Designing a minibinder against a LuxR family regulator

The starting design is a 75-residue minibinder that lays its second and third helices against a LuxR family transcriptional regulator from Actinomycetes, or possibly one domain of it.

Target: MTVRVLVADDDPIVREYLRSVLSTEPDLDVVATAADGAAAVEAGIAYAPQVALLDVRMPGVDGIVATRALRDLDPPVAVVLITTLDTDAVLVDGLAAGAAGFVVKTAEPALLASAVRTAASGGSLLSPDALARLVRLAGDRPRRDPRVDALGPRDRDVLRELATGASNAEIAARLFLAESTVKGYVSALMTRLDCANRTQLALIGAGL

Starting design: SGKVFKSLEEIEEFMREVIEEYKEAIERGAPKEEMDRLEEEFLEAFHEHVRIDPSPKDALELHPIFYKIVVNYKQ

Predicted starting complex, target first:
């Protein structure tokens, strides 16, 4: 099985490098590249990639706006944002837009490929350091949402697993559920907790 | 493109020369136009290497080196 990938970055050096690196992986297929966010959204519609690897900063439509648009497609495109170490200020906005997480541009090729595979499986890219950073950037510890108290034990188990960065397949294996059942729990949780995306659920789970 | 290469070895040597020239240009504080030109020269050489050798193992060694230099410079 191959994962269909879109790469978007306005820098030709970065765009060609990411295409080259990902193309060496036999299970990854870069089906399109884009030089800006509008072109990325158009490619998402035209090529139906499973994962988009997007630079945060692009002219016109930036990576965060493009993330929202790609997440709104049917089926949704999973998004991995790429950034430099000095762009921590946009982390919360990217995750709130529905990105699976961030990878730094200088990451080793194996990490870039792993991030794409994790996102394709419905997983989160939240490392312990990224999670700690997210909590710090969001300010004081989030207030516990009282709606969490109304959740059944299975819903809370799924929410807790989401906070660990587990994929739907990993959650399914850990909780002895079908993967489609986990998708149903995640969808229902997003509705009940008024979350636009999986990453917002992970944030709530991390606050338990 | 303006550059004509006679062999893969010639392309690779040019790519190495561009890498060194870029590093020196960073040290001098060269203007953006010069940095952009060097980036374009590298990509043109890379694409020519790939055209001649569709299995780009050797080019893939130089590309990551240049990539890291460019990304770190532009941070």

The binder covers a target helix bearing Ile13, Val14, Glu16 and Tyr17, and reaches the neighboring Asp11, Thr84, Lys105, Thr106 and Glu108. All structures and binding changes here are computational predictions, not measurements. Each variant adds binder edits to the best design so far, the parent, and is compared with it.

What does Phe46His/Val71Glu do? Phe46 grazes target Ser20, and Val71 rests on target Lys105 and Thr106. The variant underperforms in silico, with no reliable placement on the target. Burying a charge at 71 may be costly, but either edit could be responsible.

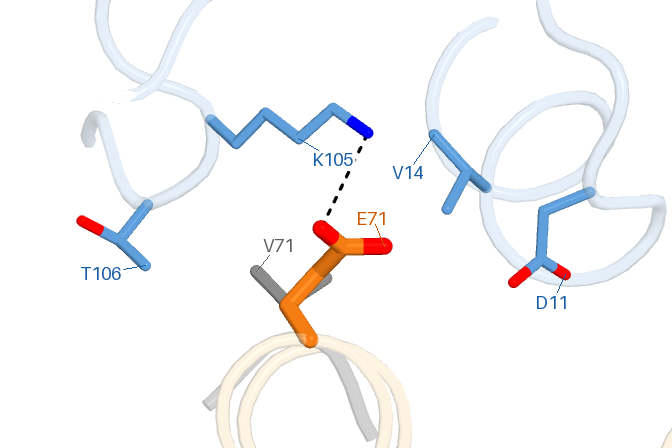
Val71Glu near target Asp11, Val14, Lys105 and Thr106, with the old side chain gray, the new one orange and target residues blue. In every panel, a dashed line is a polar contact in that particular model; the discussion ignores those that don't recur across predictions.

How does His47Tyr/Gln75Val fare? His47 lies against target Glu16, and Gln75 against target Thr84. The calculation disfavors the pair and finds no dependable binding arrangement, leaving no contacts to explain why.

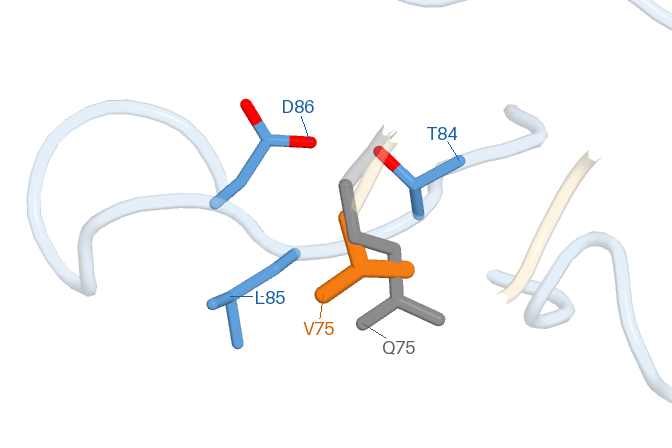
Gln75Val with target Thr84, Leu85 and Asp86.

What follows from His63Thr/Tyr67Ile/Gln75Pro? His63 touches target Glu16 and Tyr17, and Gln75 meets target Thr84. Tyr67 contacts target Val14, Tyr17 and Lys105, hydrogen-bonding to the Lys105 backbone. This variant is strongly disfavored, and its position is uncertain. Replacing rings with short, branched side chains plausibly hollows out the interface.

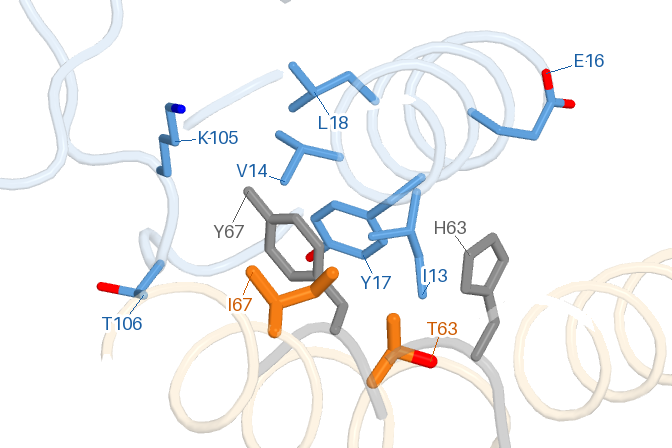
Tyr67Ile and His63Thr near target Val14, Glu16, Tyr17 and Lys105.

What about His47Asn/Tyr67Phe? These edits replace the histidine on target Glu16 and remove the hydroxyl from the tyrosine bonded to target Lys105. The result underperforms the parent in silico. Asn47 makes no lasting contact, while Phe67 keeps the ring's packing and adds target Thr106 but lacks the hydrogen bond. That bond may matter, though the edits are not separated.

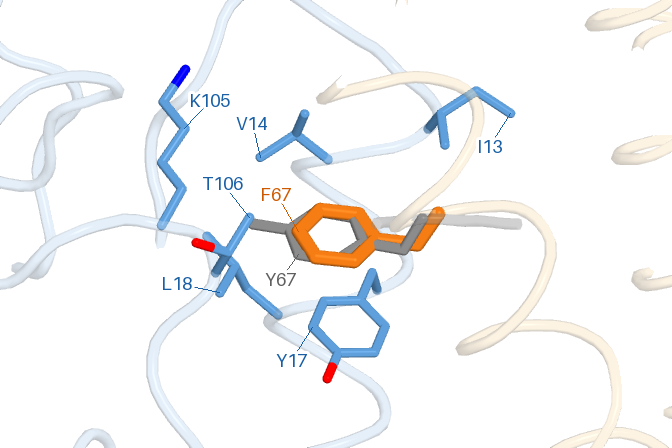
Tyr67Phe among target Val14, Tyr17, Lys105 and Thr106.

How does the model treat Pro56Lys/Pro64Glu? Pro56, in a loop, has no regular target partner, and Pro64, in the third helix, touches target Tyr17. The calculation strongly favors this variant, which becomes the parent. Lys56 hydrogen-bonds to the backbone of target Ser20, and Glu64 keeps the Tyr17 contact, although they approach like charges on target Arg19 and Glu108, respectively. Binder Phe46 settles onto Ser20, and binder Leu60 onto Tyr17 and Ser20, while the Lys68 salt bridge to target Glu108 and the Val71 contact with target Thr106 disappear. Removing the rigid prolines may let the binder seat more closely around Ser20.

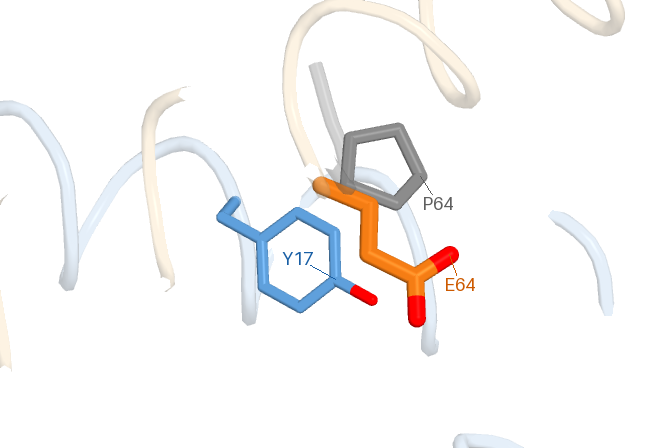
Pro64Glu beside target Tyr17.

What happens with Leu60Arg/Glu64Phe/Phe66Leu? Leu60 covers target Tyr17 and Ser20, Glu64 touches Tyr17 near target Glu108, and Phe66 meets target Ile13. In silico, the combination underperforms. Phe64 and Leu66 retain their packing partners and binder Phe42 reaches Ile13, but Arg60 moves to target Thr24. Losing the leucine's nonpolar cover is one possible cause.

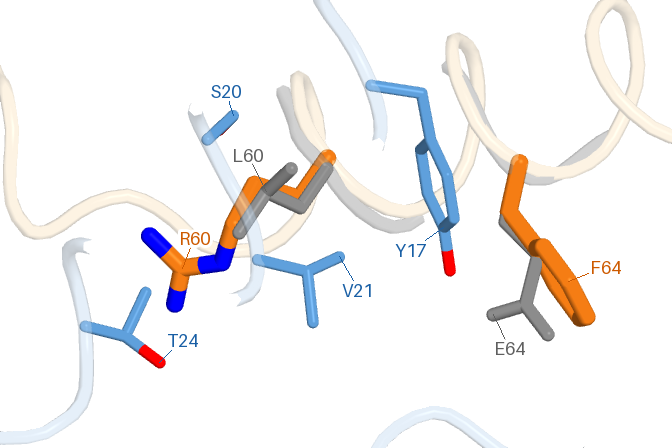
Leu60Arg and Glu64Phe with target Tyr17, Ser20, Val21 and Thr24.

Where does Glu20Arg/Glu41Asp/His63Phe lead? Binder Glu20 and Glu41 have no consistent target contacts, while His63 touches target Glu16 and Tyr17 and, in this parent, hydrogen-bonds to the backbone of target Ile13. The variant outperforms in silico and is carried forward as the parent. Phe63 gives up that bond but packs against Ile13, Glu16 and Tyr17. Binder Lys68 and Val71 regain target Glu108 and Thr106, while Leu60 leaves Tyr17. A nonpolar ring probably suits this patch, though Arg20 and Asp41, still out of contact, could contribute indirectly.

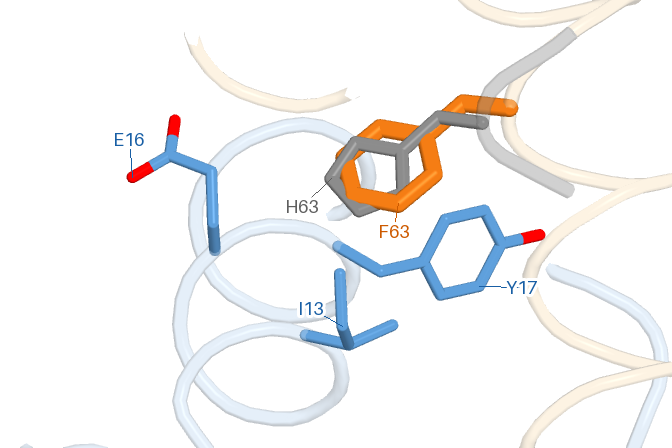
His63Phe with target Ile13, Glu16 and Tyr17.

What is the effect of Tyr67Asp/Asn72Glu? Tyr67 lies among target Val14, Tyr17 and Lys105, whereas Asn72 has no stable partner. The pair is heavily disfavored by the calculation, which cannot place it with confidence. Aspartate likely leaves the ring's space unfilled and puts charge against nonpolar surface.

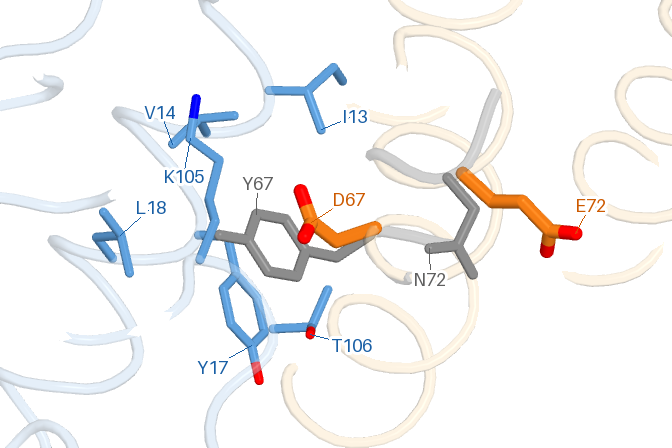
Tyr67Asp and Asn72Glu, laid onto the earlier design's pose, with target Val14, Tyr17 and Lys105.

How does Glu64Phe/Tyr67Trp/Lys74Asn compare? Glu64 and Tyr67 both touch target Tyr17, Tyr67 also bonds to target Lys105, and Lys74 forms a salt bridge with target Asp11. The variant underperforms by a wide margin. Phe64 adds contacts with target Glu108 and Pro109, and Trp67 with target Thr106, but the Lys105 bond goes and Asn74 only brushes Asp11. Binder Lys56 and Lys68 also lose their polar links. Extra packing apparently cannot replace these interactions.

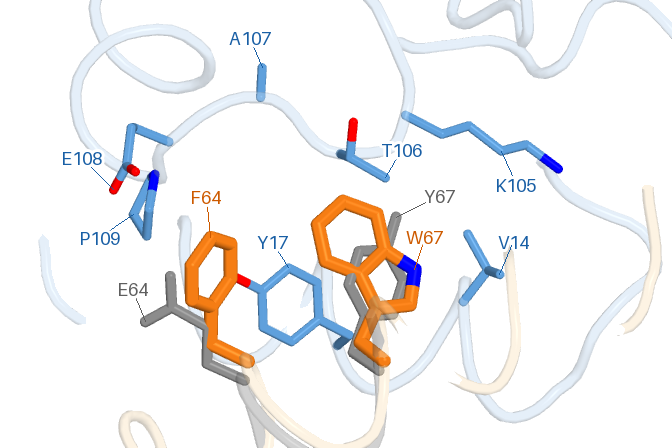
Tyr67Trp and Glu64Phe near target Tyr17, Lys105, Thr106, Glu108 and Pro109.

What comes of Glu39Met/Val71Gln? Glu39 touches target Ile13 near the like-charged target Asp11, and Val71 sits on target Lys105 and Thr106. The calculation strongly disfavors the variant. Met39 keeps Ile13 without the repulsion, but Gln71 holds only Thr106. Binder Tyr67 gains Ile13 and Thr106, while Val70 leaves Ile13 and Lys56 loses its hydrogen bond. Together with Val71Glu, this suggests that longer polar side chains fit poorly at 71.

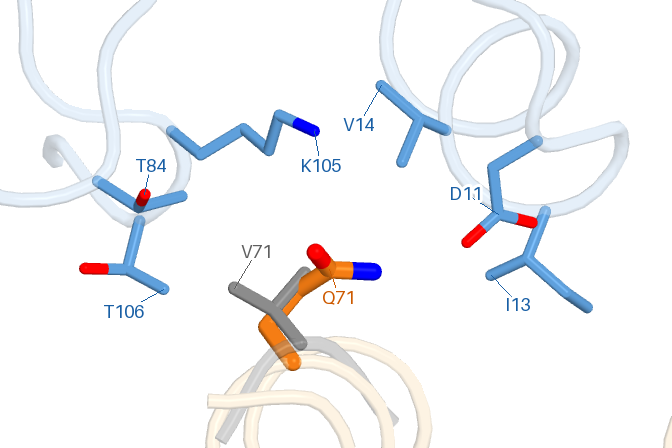
Val71Gln near target Val14, Thr84, Lys105 and Thr106.

What does Val4Ser/Glu21Lys/Lys56Met change? Binder Val4 and Glu21 make no sustained target contact, and Lys56 bonds to the backbone of target Ser20. The outcome is about level with the parent, which is kept. Ser4 and Lys21 stay out of contact, and Met56 leans on Ser20, so the lysine's bond seems dispensable.

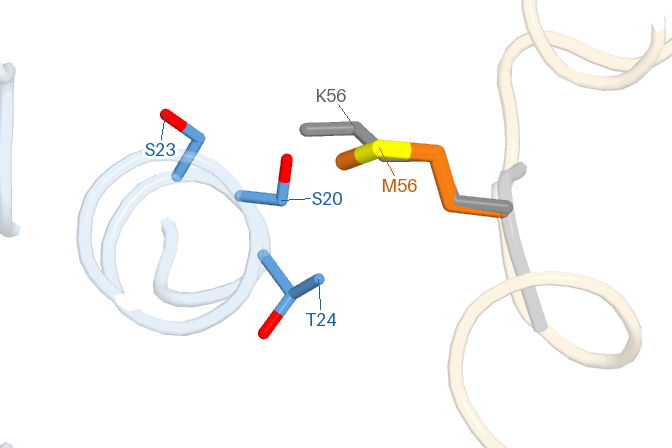
Lys56Met with target Ser20, Ser23 and Thr24.

How is Leu43Glu/His47Lys/Glu64Phe received? Leu43 packs against target Pro12, Ile13 and Glu16, His47 now hydrogen-bonds to Glu16, and Glu64 touches target Tyr17. This set underperforms sharply in silico. The binder shifts, none of the new side chains holds a contact, and Lys56 and Lys68 lose their polar links. A plausible cause is Glu43, which brings negative charge to a nonpolar patch beside an acidic residue.

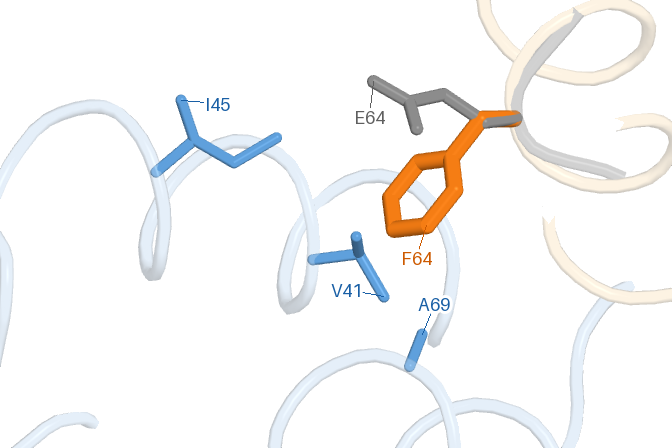
Glu64Phe, with the old binder laid onto the new pose, and target Val41, Ile45 and Ala69.

What results from Glu39Phe/Tyr67Ile? Glu39 borders target Asp11 and Ile13, and Tyr67 spans target Val14, Tyr17 and Lys105. The pair is strongly disfavored, with no trustworthy complex predicted. Isoleucine is nonpolar, but presumably cannot supply tyrosine's reach or hydrogen bond.

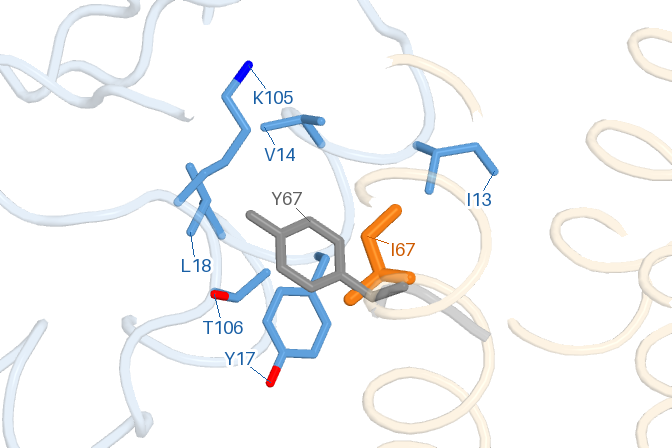
Tyr67Ile, laid onto the earlier design's pose, with target Val14, Tyr17 and Lys105.

How does Glu39Arg/Val70Tyr/Lys74Glu perform? Glu39 and Val70 touch target Ile13, with Glu39 near target Asp11 and Lys74 paired to it. The calculation disfavors this combination. Arg39 and Tyr70 keep Ile13, and Tyr70 packs against and hydrogen-bonds to Asp11. However, Glu74 disengages and binder Lys56 loses its bond. The new hydrogen bond may not repay the lost salt bridge.

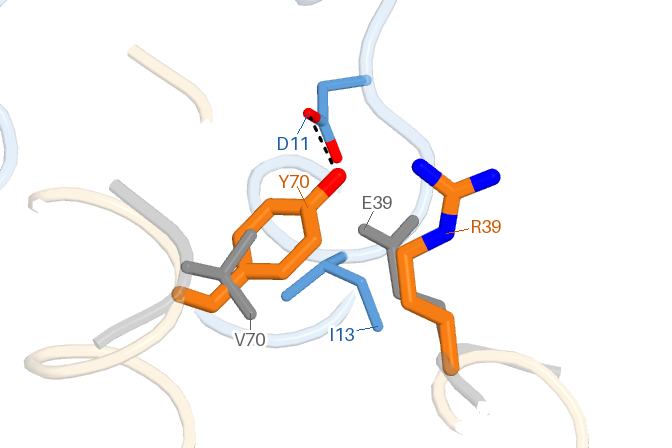
Val70Tyr and Glu39Arg with target Asp11 and Ile13.

What does the model make of Glu39Trp/Tyr67Asp? The edits replace the glutamate on target Ile13 and the tyrosine bonded to target Lys105. The variant greatly underperforms, and its placement is unresolved. The result fits a need for Tyr67, although bulk at 39 could also hurt.

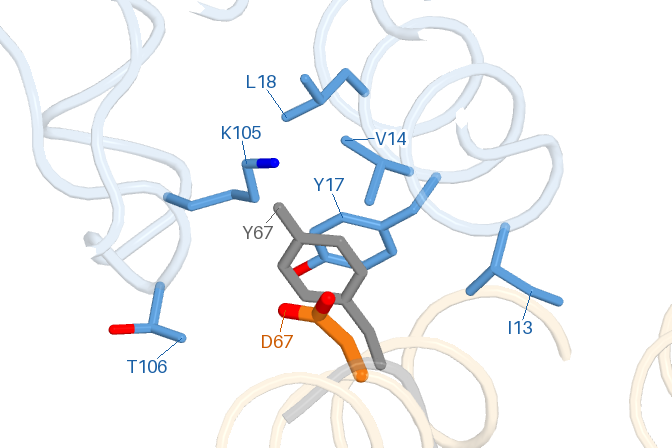
Tyr67Asp, laid onto the earlier design's pose, near target Val14, Tyr17 and Lys105.

What happens with His47Asn/Lys68Asn/Val70Met? His47 bonds to target Glu16, Lys68 pairs with target Glu108, and Val70 meets target Ile13. The calculation is essentially indifferent, so the parent stays. Asn47 skims Glu16, Asn68 skims target Thr106, and Met70 keeps Ile13. Binder Glu64 gains target Pro109, while Lys56 loses its bond. These polar links appear expendable, which points toward Tyr67Phe as the cost in the earlier His47Asn pairing.

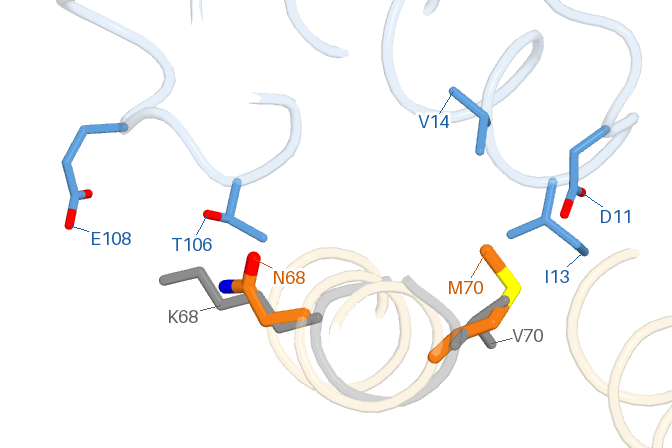
Val70Met and Lys68Asn near target Ile13, Thr106 and Glu108.

The best design overall carries Glu20Arg/Glu41Asp/Pro56Lys/His63Phe/Pro64Glu. It is strongly favored over the start, and its interface is predicted with confidence.

Final design: SGKVFKSLEEIEEFMREVIREYKEAIERGAPKEEMDRLEEDFLEAFHEHVRIDPSKKDALELFEIFYKIVVNYKQ

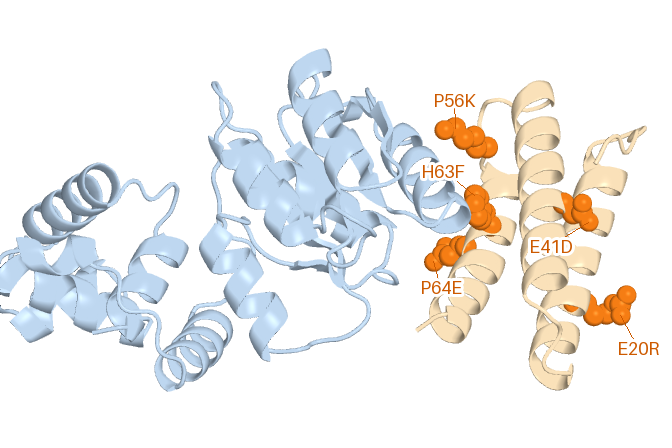
The whole final complex, with the target pale blue, the binder pale orange and side chains that differ from the start as orange spheres.

The predictions favor nonpolar cover over target Ile13, Val14 and Tyr17, supplied by binder Leu43, Phe63, Phe66, Tyr67 and Val70 or Met70, with Leu60 beside target Ser20. Tyrosine at 67 has the clearest support, combining ring packing with a bond to the target Lys105 backbone. Every variant replacing it fares worse, though each carries other edits. The predictions also favor compact Val71 against target Lys105 and Thr106, Lys74 opposite target Asp11, and replacing the prolines at 56 and 64 together. Binder positions 47, 56 and 68 appear to tolerate some loss of polar bonds. They argue against charge at 43, 60 or 67, long polar side chains at 71, and added bulk that comes at the expense of the interactions made by Tyr67 and Lys74.